The starting design was a nanobody that sat against the bacterial flagellar assembly factor FliW, with its CDR2 loop along a target strand and CDR3 beside a short acidic helix.

Target sequence: MRTTIVPHQVVLPRFGEATYADDDVIEFPWGLPGFADHRRFLVLALDEQAPYLWLQSLDDPKVALPIVDPWQIFADYRPALPYYARVALDLVNPADFAIYCVVVCTAGAEDLTINLLAPVVINHKARRARQVMLEGSPYSVRQPIPRSAAPKEALHS

Starting nanobody: QVQLVESGGGLVQAGGSLRLSCAASGRTSSIKAIGWFRQAQGKEREFVATIAMFVAYRYYTNSVKGRFTISRDDATNTVYLQMNSLKPEDTAIYYCAAMVKLLIEKSTLPSVYDYWGQGTQVTVSS

Predicted structure:
Amino acid sequence: MRTTIVPHQVVLPRFGEATYADDDVIEFPWGLPGFADHRRFLVLALDEQAPYLWLQSLDDPKVALPIVDPWQIFADYRPALPYYARVALDLVNPADFAIYCVVVCTAGAEDLTINLLAPVVINHKARRARQVMLEGSPYSVRQPIPRSAAPKEALHS
Amino acid sequence: QVQLVESGGGLVQAGGSLRLSCAASGRTSSIKAIGWFRQAQGKEREFVATIAMFVAYRYYTNSVKGRFTISRDDATNTVYLQMNSLKPEDTAIYYCAAMVKLLIEKSTLPSVYDYWGQGTQVTVSS
């Protein structure tokens, strides 16, 4: 039985005042590489940066990573999720989870790379996620993104 | 290629509660947001609430804030509208609608929703 809860509020550098519910929080029990003590995140969007999204830390408002559905850019992407990840994230029904990849802004805002080697896998039903290394795969951590796939509004770091 | 079916409407006394369901089928992975709209007799269709499917976003029209709660169950492809403290002015046909291209700032506009349900009647008696 769930009681009525008050929405949470937080002030974020990129989004200003943001309101969220407990059900919006995605837990990263193993943290993220480079941010091992960050366990709670939101997925946020700005319309002018579609299809790119932000994985926003609730543990440090200054930390947010751009992410994207890799099939928006590379139709042939074929990640083989290892057994440990399927068990850790309870990945049974494909409709219950989604795969995103972290995007890095290099030298200029228009020089984007995508980490196809270590996707972020999110189980929406459990609200639990992990960045998963695809060991043995040929994918790059810094695959260039074609200019034609760049967002209308630049991703600022 | 997306079908939406509303259910849960009915007759209720003022102060009562109803929960509407919007069940989605077909290419449901393409749905980025679901909104609820309502149309009272002789009036234009108006926005009620919206929820994004994979992004942290919920928005409510002012007249329902604090009384209505939108939620989702991703496992069953269903969005719910819990309507509490119902008033006679909430009487309307309620429609759910699906957006396949996420436009958060325009989510109150019917024109950005690509698929619509048939509607379910909610009647609140005084």
């Amino acid at each position: 039985m769930r009681t009525t809860i008050v929405p949470h509020q937080v002030v974020l550098p990129r989004f200003g005042e943001a309101t969220y519910a407990d059900d919006d929080v995605i837990e990263f029990p193993w943290g993220l590489p480079g941010f091992a003590d960050h366990r709670r995140f939101l997925v946020l969007a700005l319309d002018e940066q579609a299809p790119y999204l932000w994985l926003q830390s609730l543990d440090d408002p200054k930390v947010a990573l751009p992410i994207v559905d890799p099939w928006q850019i590379f139709a042939d992407y074929r990640p083989a999720l290892p057994y440990y990840a399927r068990v850790a994230l309870d990945l049974v029904n494909p409709a219950d989870f989604a795969i995103y990849c972290v995007v890095v802004c290099t030298a200029g805002a228009e020089d984007l790379t995508i980490n196809l080697l270590a996707p972020v896998v999110i189980n929406h039903k459990a609200r639990r996620a992990r960045q998963v290394m695809l060991e043995g795969s040929p994918y790059s951590v810094r695959q260039p993104i074609p200019r034609s796939a760049a967002p209308k509004e630049a991703l600022h770091s | 290629q997306v079908q939406l079916v509303e259910s849960g409407g009915g007759l209720v006394q003022a102060g009562g509660s109803l929960r509407l369901s919007c069940a989605a089928s077909g290419r449901t992975s393409s749905i980025k947001a679901i909104g609820w709209f309502r149309q009272a007799q002789g009036k234009e269709r108006e926005f009620v609430a919206t929820i994004a499917m994979f992004v942290a976003y919920r928005y409510y029209t002012n007249s329902v804030k604090g009384r209505f709660t939108i939620s989702r169950d991703d496992a069953t492809n269903t969005v719910y509208l819990q309507m509490n403290s119902l008033k006679p002015e909430d009487t309307a046909i309620y429609y759910c609608a699906a957006m396949v291209k996420l436009l958060i700032e325009k989510s109150t506009l019917p024109s950005v929703y690509d698929y619509w349900g048939q509607g379910t009647q909610v009647t609140v008696s005084s």

Numbering runs sequentially along each chain, without an antibody scheme. In CDR2, Phe54 rested on target His124, Val55 lay against a hydrophobic patch, and Ala56 shared a backbone hydrogen bond with target Val43. Binder Arg58 and Arg72 formed salt bridges with target Asp24, while Ile104 and Glu105 in CDR3 made backbone hydrogen bonds to target Asp47. All structures and outcomes here were predicted by computer, not measured.

The first trial swapped binder Glu105 to Ala, which was predicted to be strongly unfavorable for binding. Alanine kept the backbone hydrogen bond to target Asp47, packed against that residue and removed a nearby like charge, so the contacts did not explain the loss.

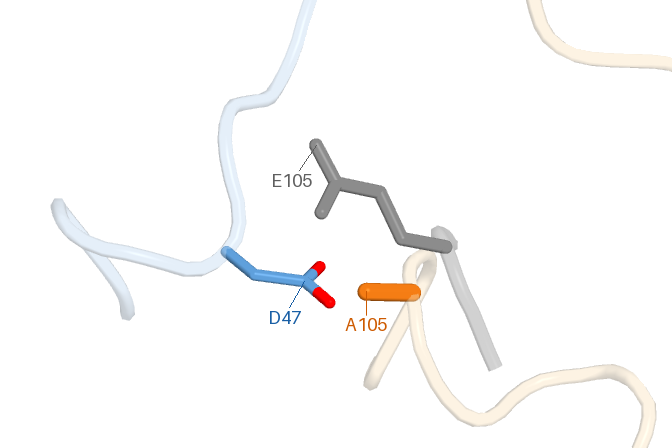
Glu105 to Ala beside target Asp47, with the old side chain gray, the new one orange and the target blue. These views use one predicted model apiece and draw its polar contacts as dashes; some don't hold up in repeat predictions, and the text doesn't count them.

For binder Ala56 to Ile, the computed binding outlook was about neutral, and alanine stayed. The larger side chain added packing on target Leu44, and its backbone gained a hydrogen bond with target Ala45. However, the pose shifted, costing binder Arg58 its salt bridge and Ile104 its contacts while others formed. Gains and losses may have cancelled.

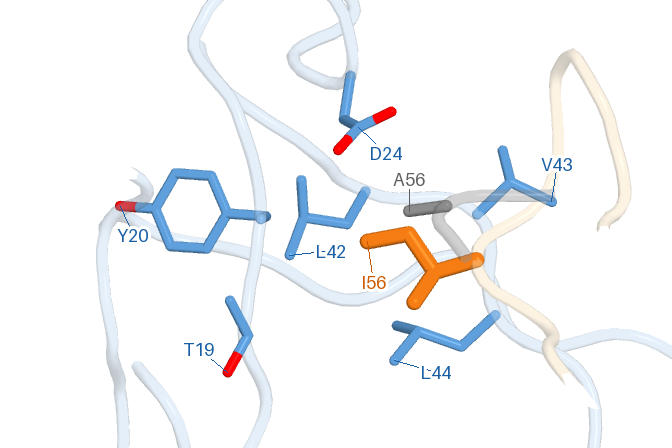
Ala56 to Ile near target Asp24, Leu42, Val43 and Leu44.

The binder variant Ala56 to Glu, modelled with the target, seemed to bind far more weakly. No reliable pose emerged. Alanine had lain against target Asp24 and Leu42, where a carboxylate would probably face both repulsion and partial burial.

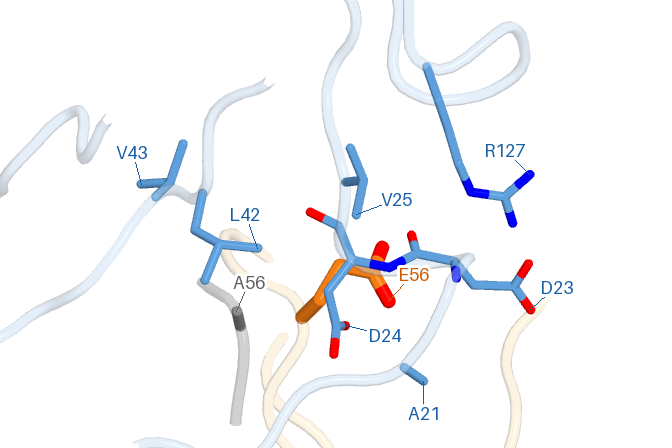
Ala56 to Glu, laid onto the earlier pose, near target Asp24, Leu42 and Val43.

Against the running best, still the starting design, binder Arg58 to Pro was predicted to be far worse. The nanobody could not be placed with confidence. Proline cannot replace the salt bridge to target Asp24, and its ring may also have strained the backbone.

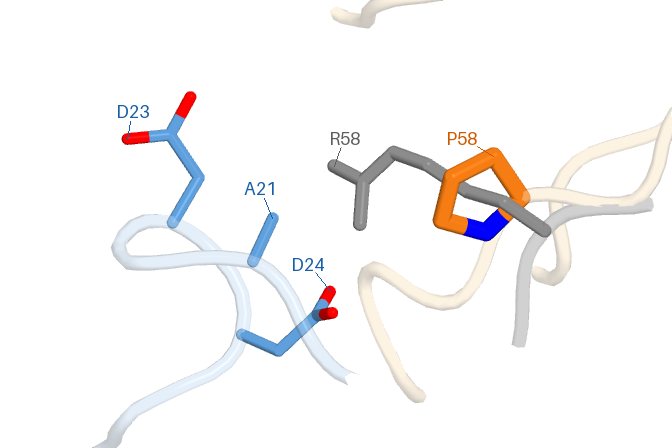
Arg58 to Pro, laid onto the earlier pose, near target Ala21, Asp23 and Asp24.

Swapping Leu102 to Val in CDR3 was computed to be highly unfavorable, and it left the pose uncertain. Leucine had only grazed target Ala45 and Asp47, so direct contacts explained little. It may have supported the shape of the loop.

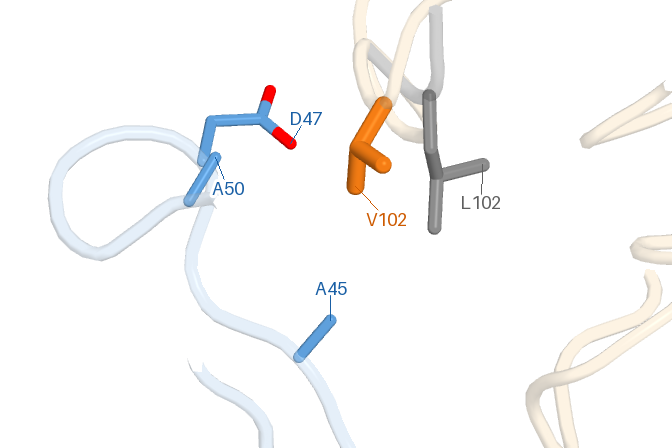
Leu102 to Val, laid onto the earlier pose, near target Ala45, Asp47 and Ala50.

With binder Arg58 to Met, the predicted outlook was sharply negative, and no dependable complex appeared. Methionine is long and flexible like arginine but uncharged, which suggested that length alone was insufficient opposite target Asp24.

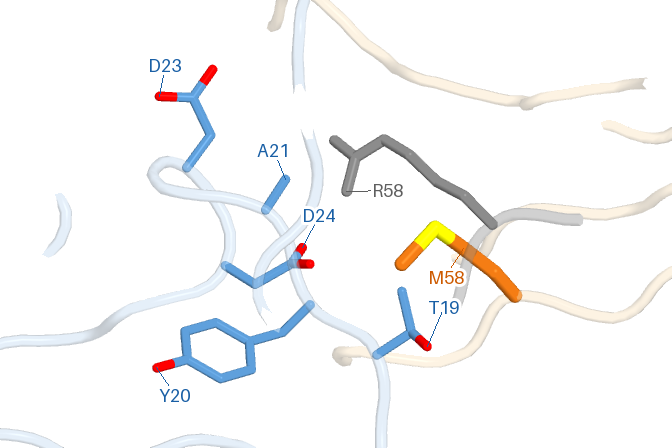
Arg58 to Met near target Ala21, Asp23 and Asp24.

Changing Val55 to Leu in CDR2 gave a seemingly much weaker binder in the model, with no settled pose. Valine had fitted against target Val43, Leu44, Ala45 and Leu53. Leucine is also hydrophobic, but it is longer and branches farther from the backbone, so shape probably mattered.

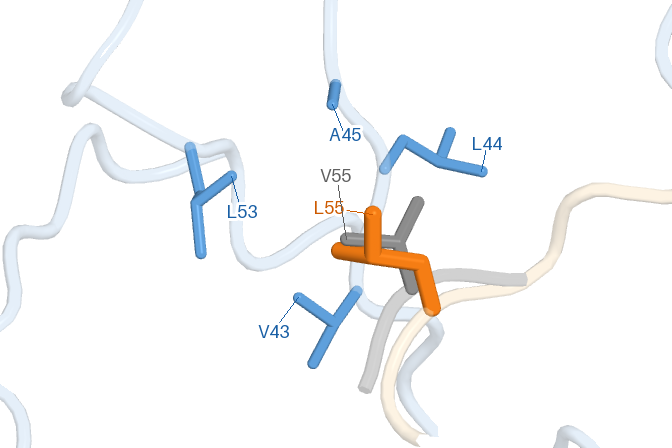
Val55 to Leu among target Val43, Leu44, Ala45 and Leu53.

Binder Leu103 to Ile was predicted to be better than the running best and was carried forward. Both residues merely brushed target Asp47, leaving the gain unexplained by contacts. Branching nearer the backbone might have steadied CDR3.

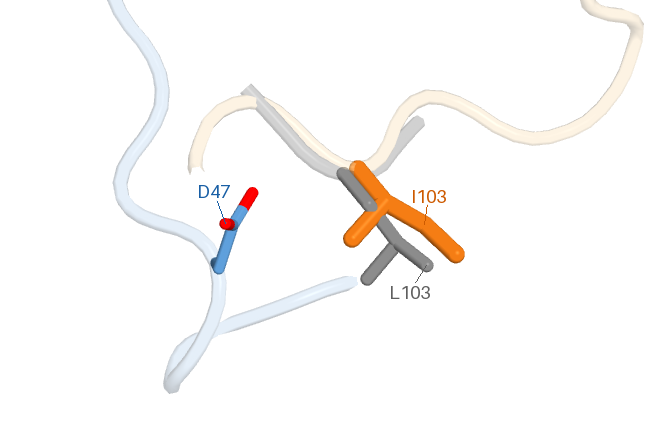
Leu103 to Ile beside target Asp47.

On that background, binder Leu102 to His was expected to be very unfavorable for binding. The model found no convincing placement. Given leucine's marginal contact with target Ala45 and Asp47, the polar ring, like the shorter valine, may have disturbed the loop itself.

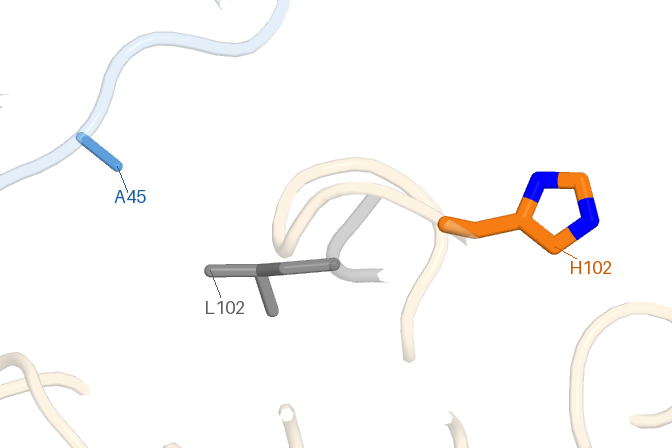
Leu102 to His, laid onto the earlier pose, near target Ala45.

For binder Phe54 to Leu, the computed outlook was positive, and the swap joined Ile103 in the running best. Phenylalanine had leaned on target His124, whereas leucine packed against target Val43 and Tyr100, perhaps fitting that hydrophobic surface more easily. In the framework, Asp74 gained a salt bridge with target Arg127, although binder Arg72 also came near that positive charge.

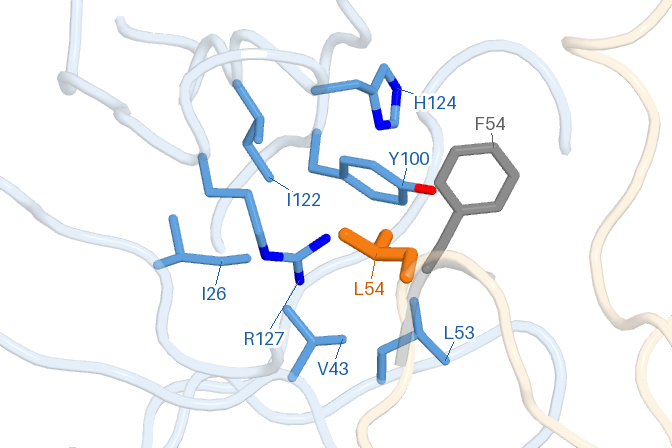
Phe54 to Leu among target Val43, Tyr100, His124 and Arg127.

The modelled variant with Val55 to Trp in CDR2 appeared to be a far weaker binder. It had no trustworthy pose. The bulky indole probably could not fit where valine met target Val43, Leu44 and Ala45, consistent with the earlier result for leucine at this position.

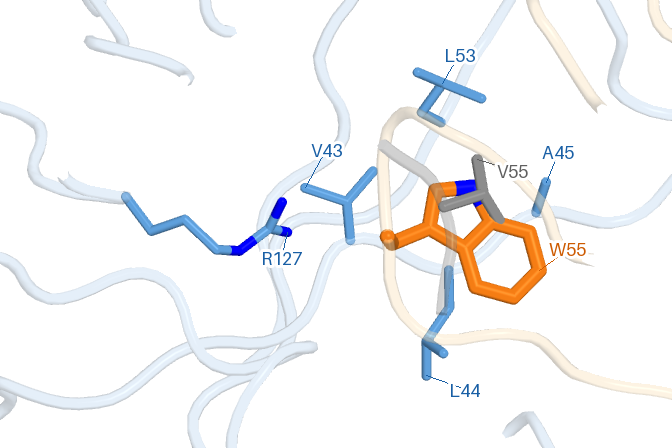
Val55 to Trp, laid onto the earlier pose, near target Val43, Leu44, Ala45 and Leu53.

Ser29 to Trp in CDR1 was predicted to be roughly equivalent to the running best and was not kept. Serine had scarcely reached target Ala95, while tryptophan packed against it. Covering so small a side chain apparently added little.

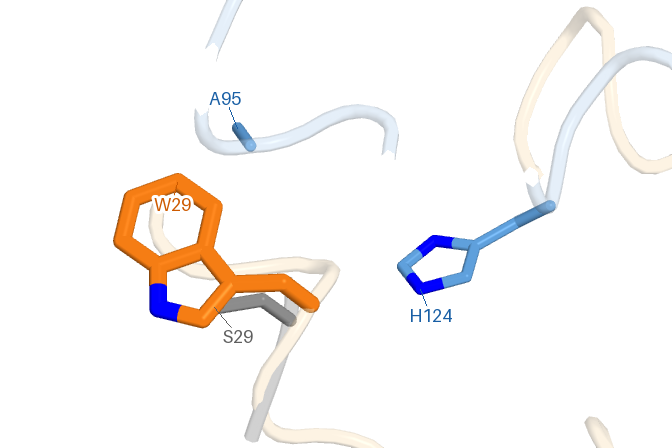
Ser29 to Trp near target Ala95 and His124.

Binder Arg58 to His was computed to be strongly unfavorable for binding. The salt bridge with target Asp24 gave way to a glancing contact with target Thr19. Histidine, shorter and mostly neutral, presumably lacked the reach and charge to replace arginine.

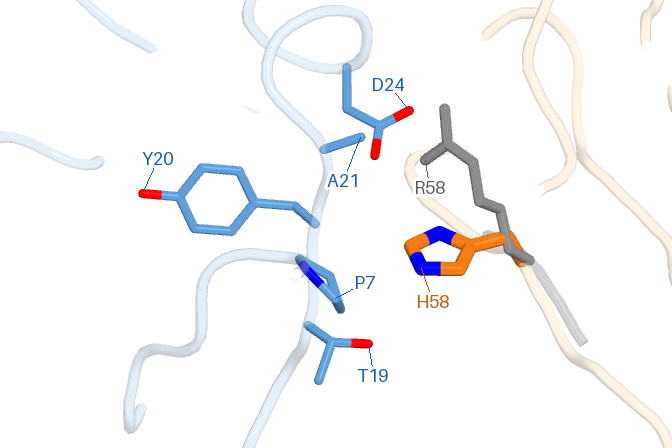
Arg58 to His near target Thr19, Ala21 and Asp24.

With binder Arg58 to Asn, the predicted outlook was very negative, and the pose was unresolved. Asparagine can form hydrogen bonds but no salt bridge, which again pointed to a need for a long, positive side chain facing target Asp24.

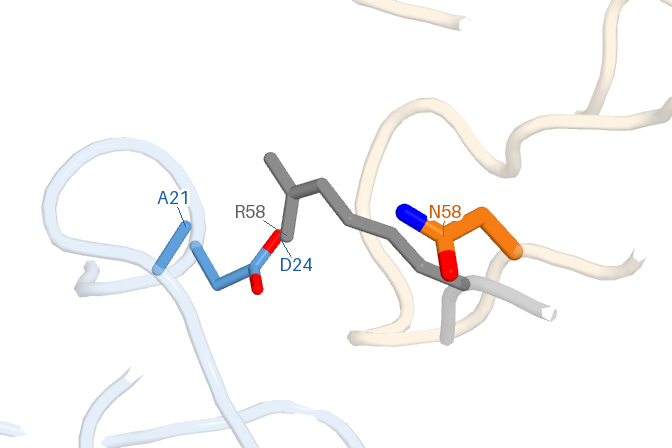
Arg58 to Asn near target Ala21 and Asp24.

Compared with the running best, binder Glu105 to Lys was predicted to be better and was kept. Lysine retained the backbone hydrogen bond and packing with target Asp47, removed the like-charge pairing and added a salt bridge with target Glu48. Framework Ser71 also gained contact with target Ile5. Since alanine had removed the negative charge too and fared badly, albeit in the starting design, lysine's length and positive charge were the likelier source of the gain.

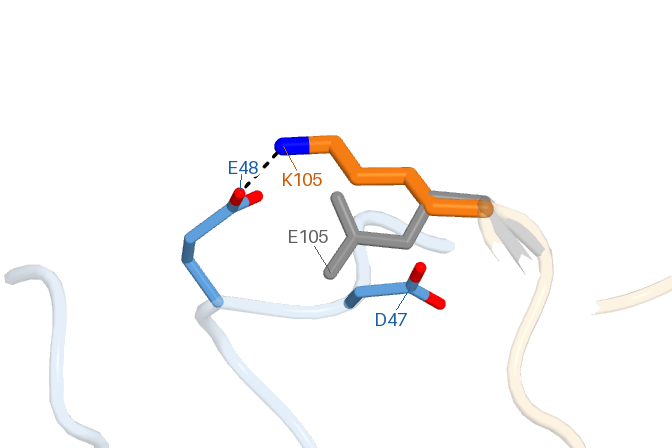
Glu105 to Lys beside target Asp47 and Glu48.

The best design overall combined Phe54 to Leu, Leu103 to Ile and Glu105 to Lys. It was predicted to bind far better than the start, and its interface was modelled with confidence.

Final nanobody: QVQLVESGGGLVQAGGSLRLSCAASGRTSSIKAIGWFRQAQGKEREFVATIAMLVAYRYYTNSVKGRFTISRDDATNTVYLQMNSLKPEDTAIYYCAAMVKLIIKKSTLPSVYDYWGQGTQVTVSS

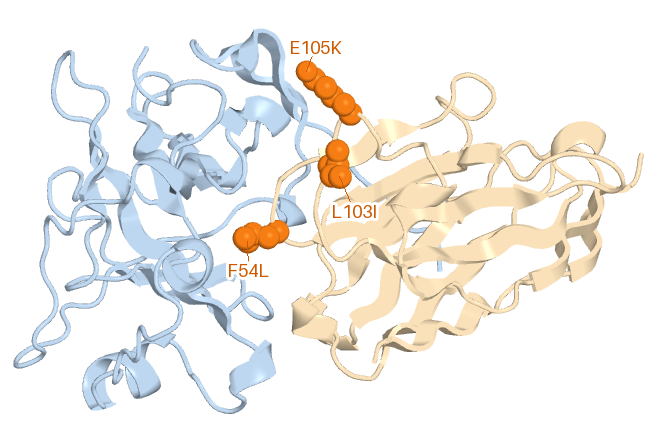
The final complex, with the target pale blue, the binder pale orange and side chains that differ from the start as orange spheres.

The predictions favored a binder with a closely fitted hydrophobic center and complementary charges around it. At the center, binder Leu54 met target Val43 and Tyr100, compact Val55 covered target Val43 to Ala45, and Ala56 paired with the target strand's backbone. Around them, binder Arg58 bridged target Asp23 and Asp24, binder Arg72 also engaged Asp24, and binder Asp74 paired with target Arg127. In CDR3, the preference was for leucine at 102, isoleucine at 103 and lysine at 105 reaching target Glu48, with the backbone bonds from binder residues 104 and 105 to target Asp47 preserved. The predictions argued against enlarging binder Val55, placing an acid at 56, giving up arginine at 58, replacing Leu102 or trimming 105 to alanine.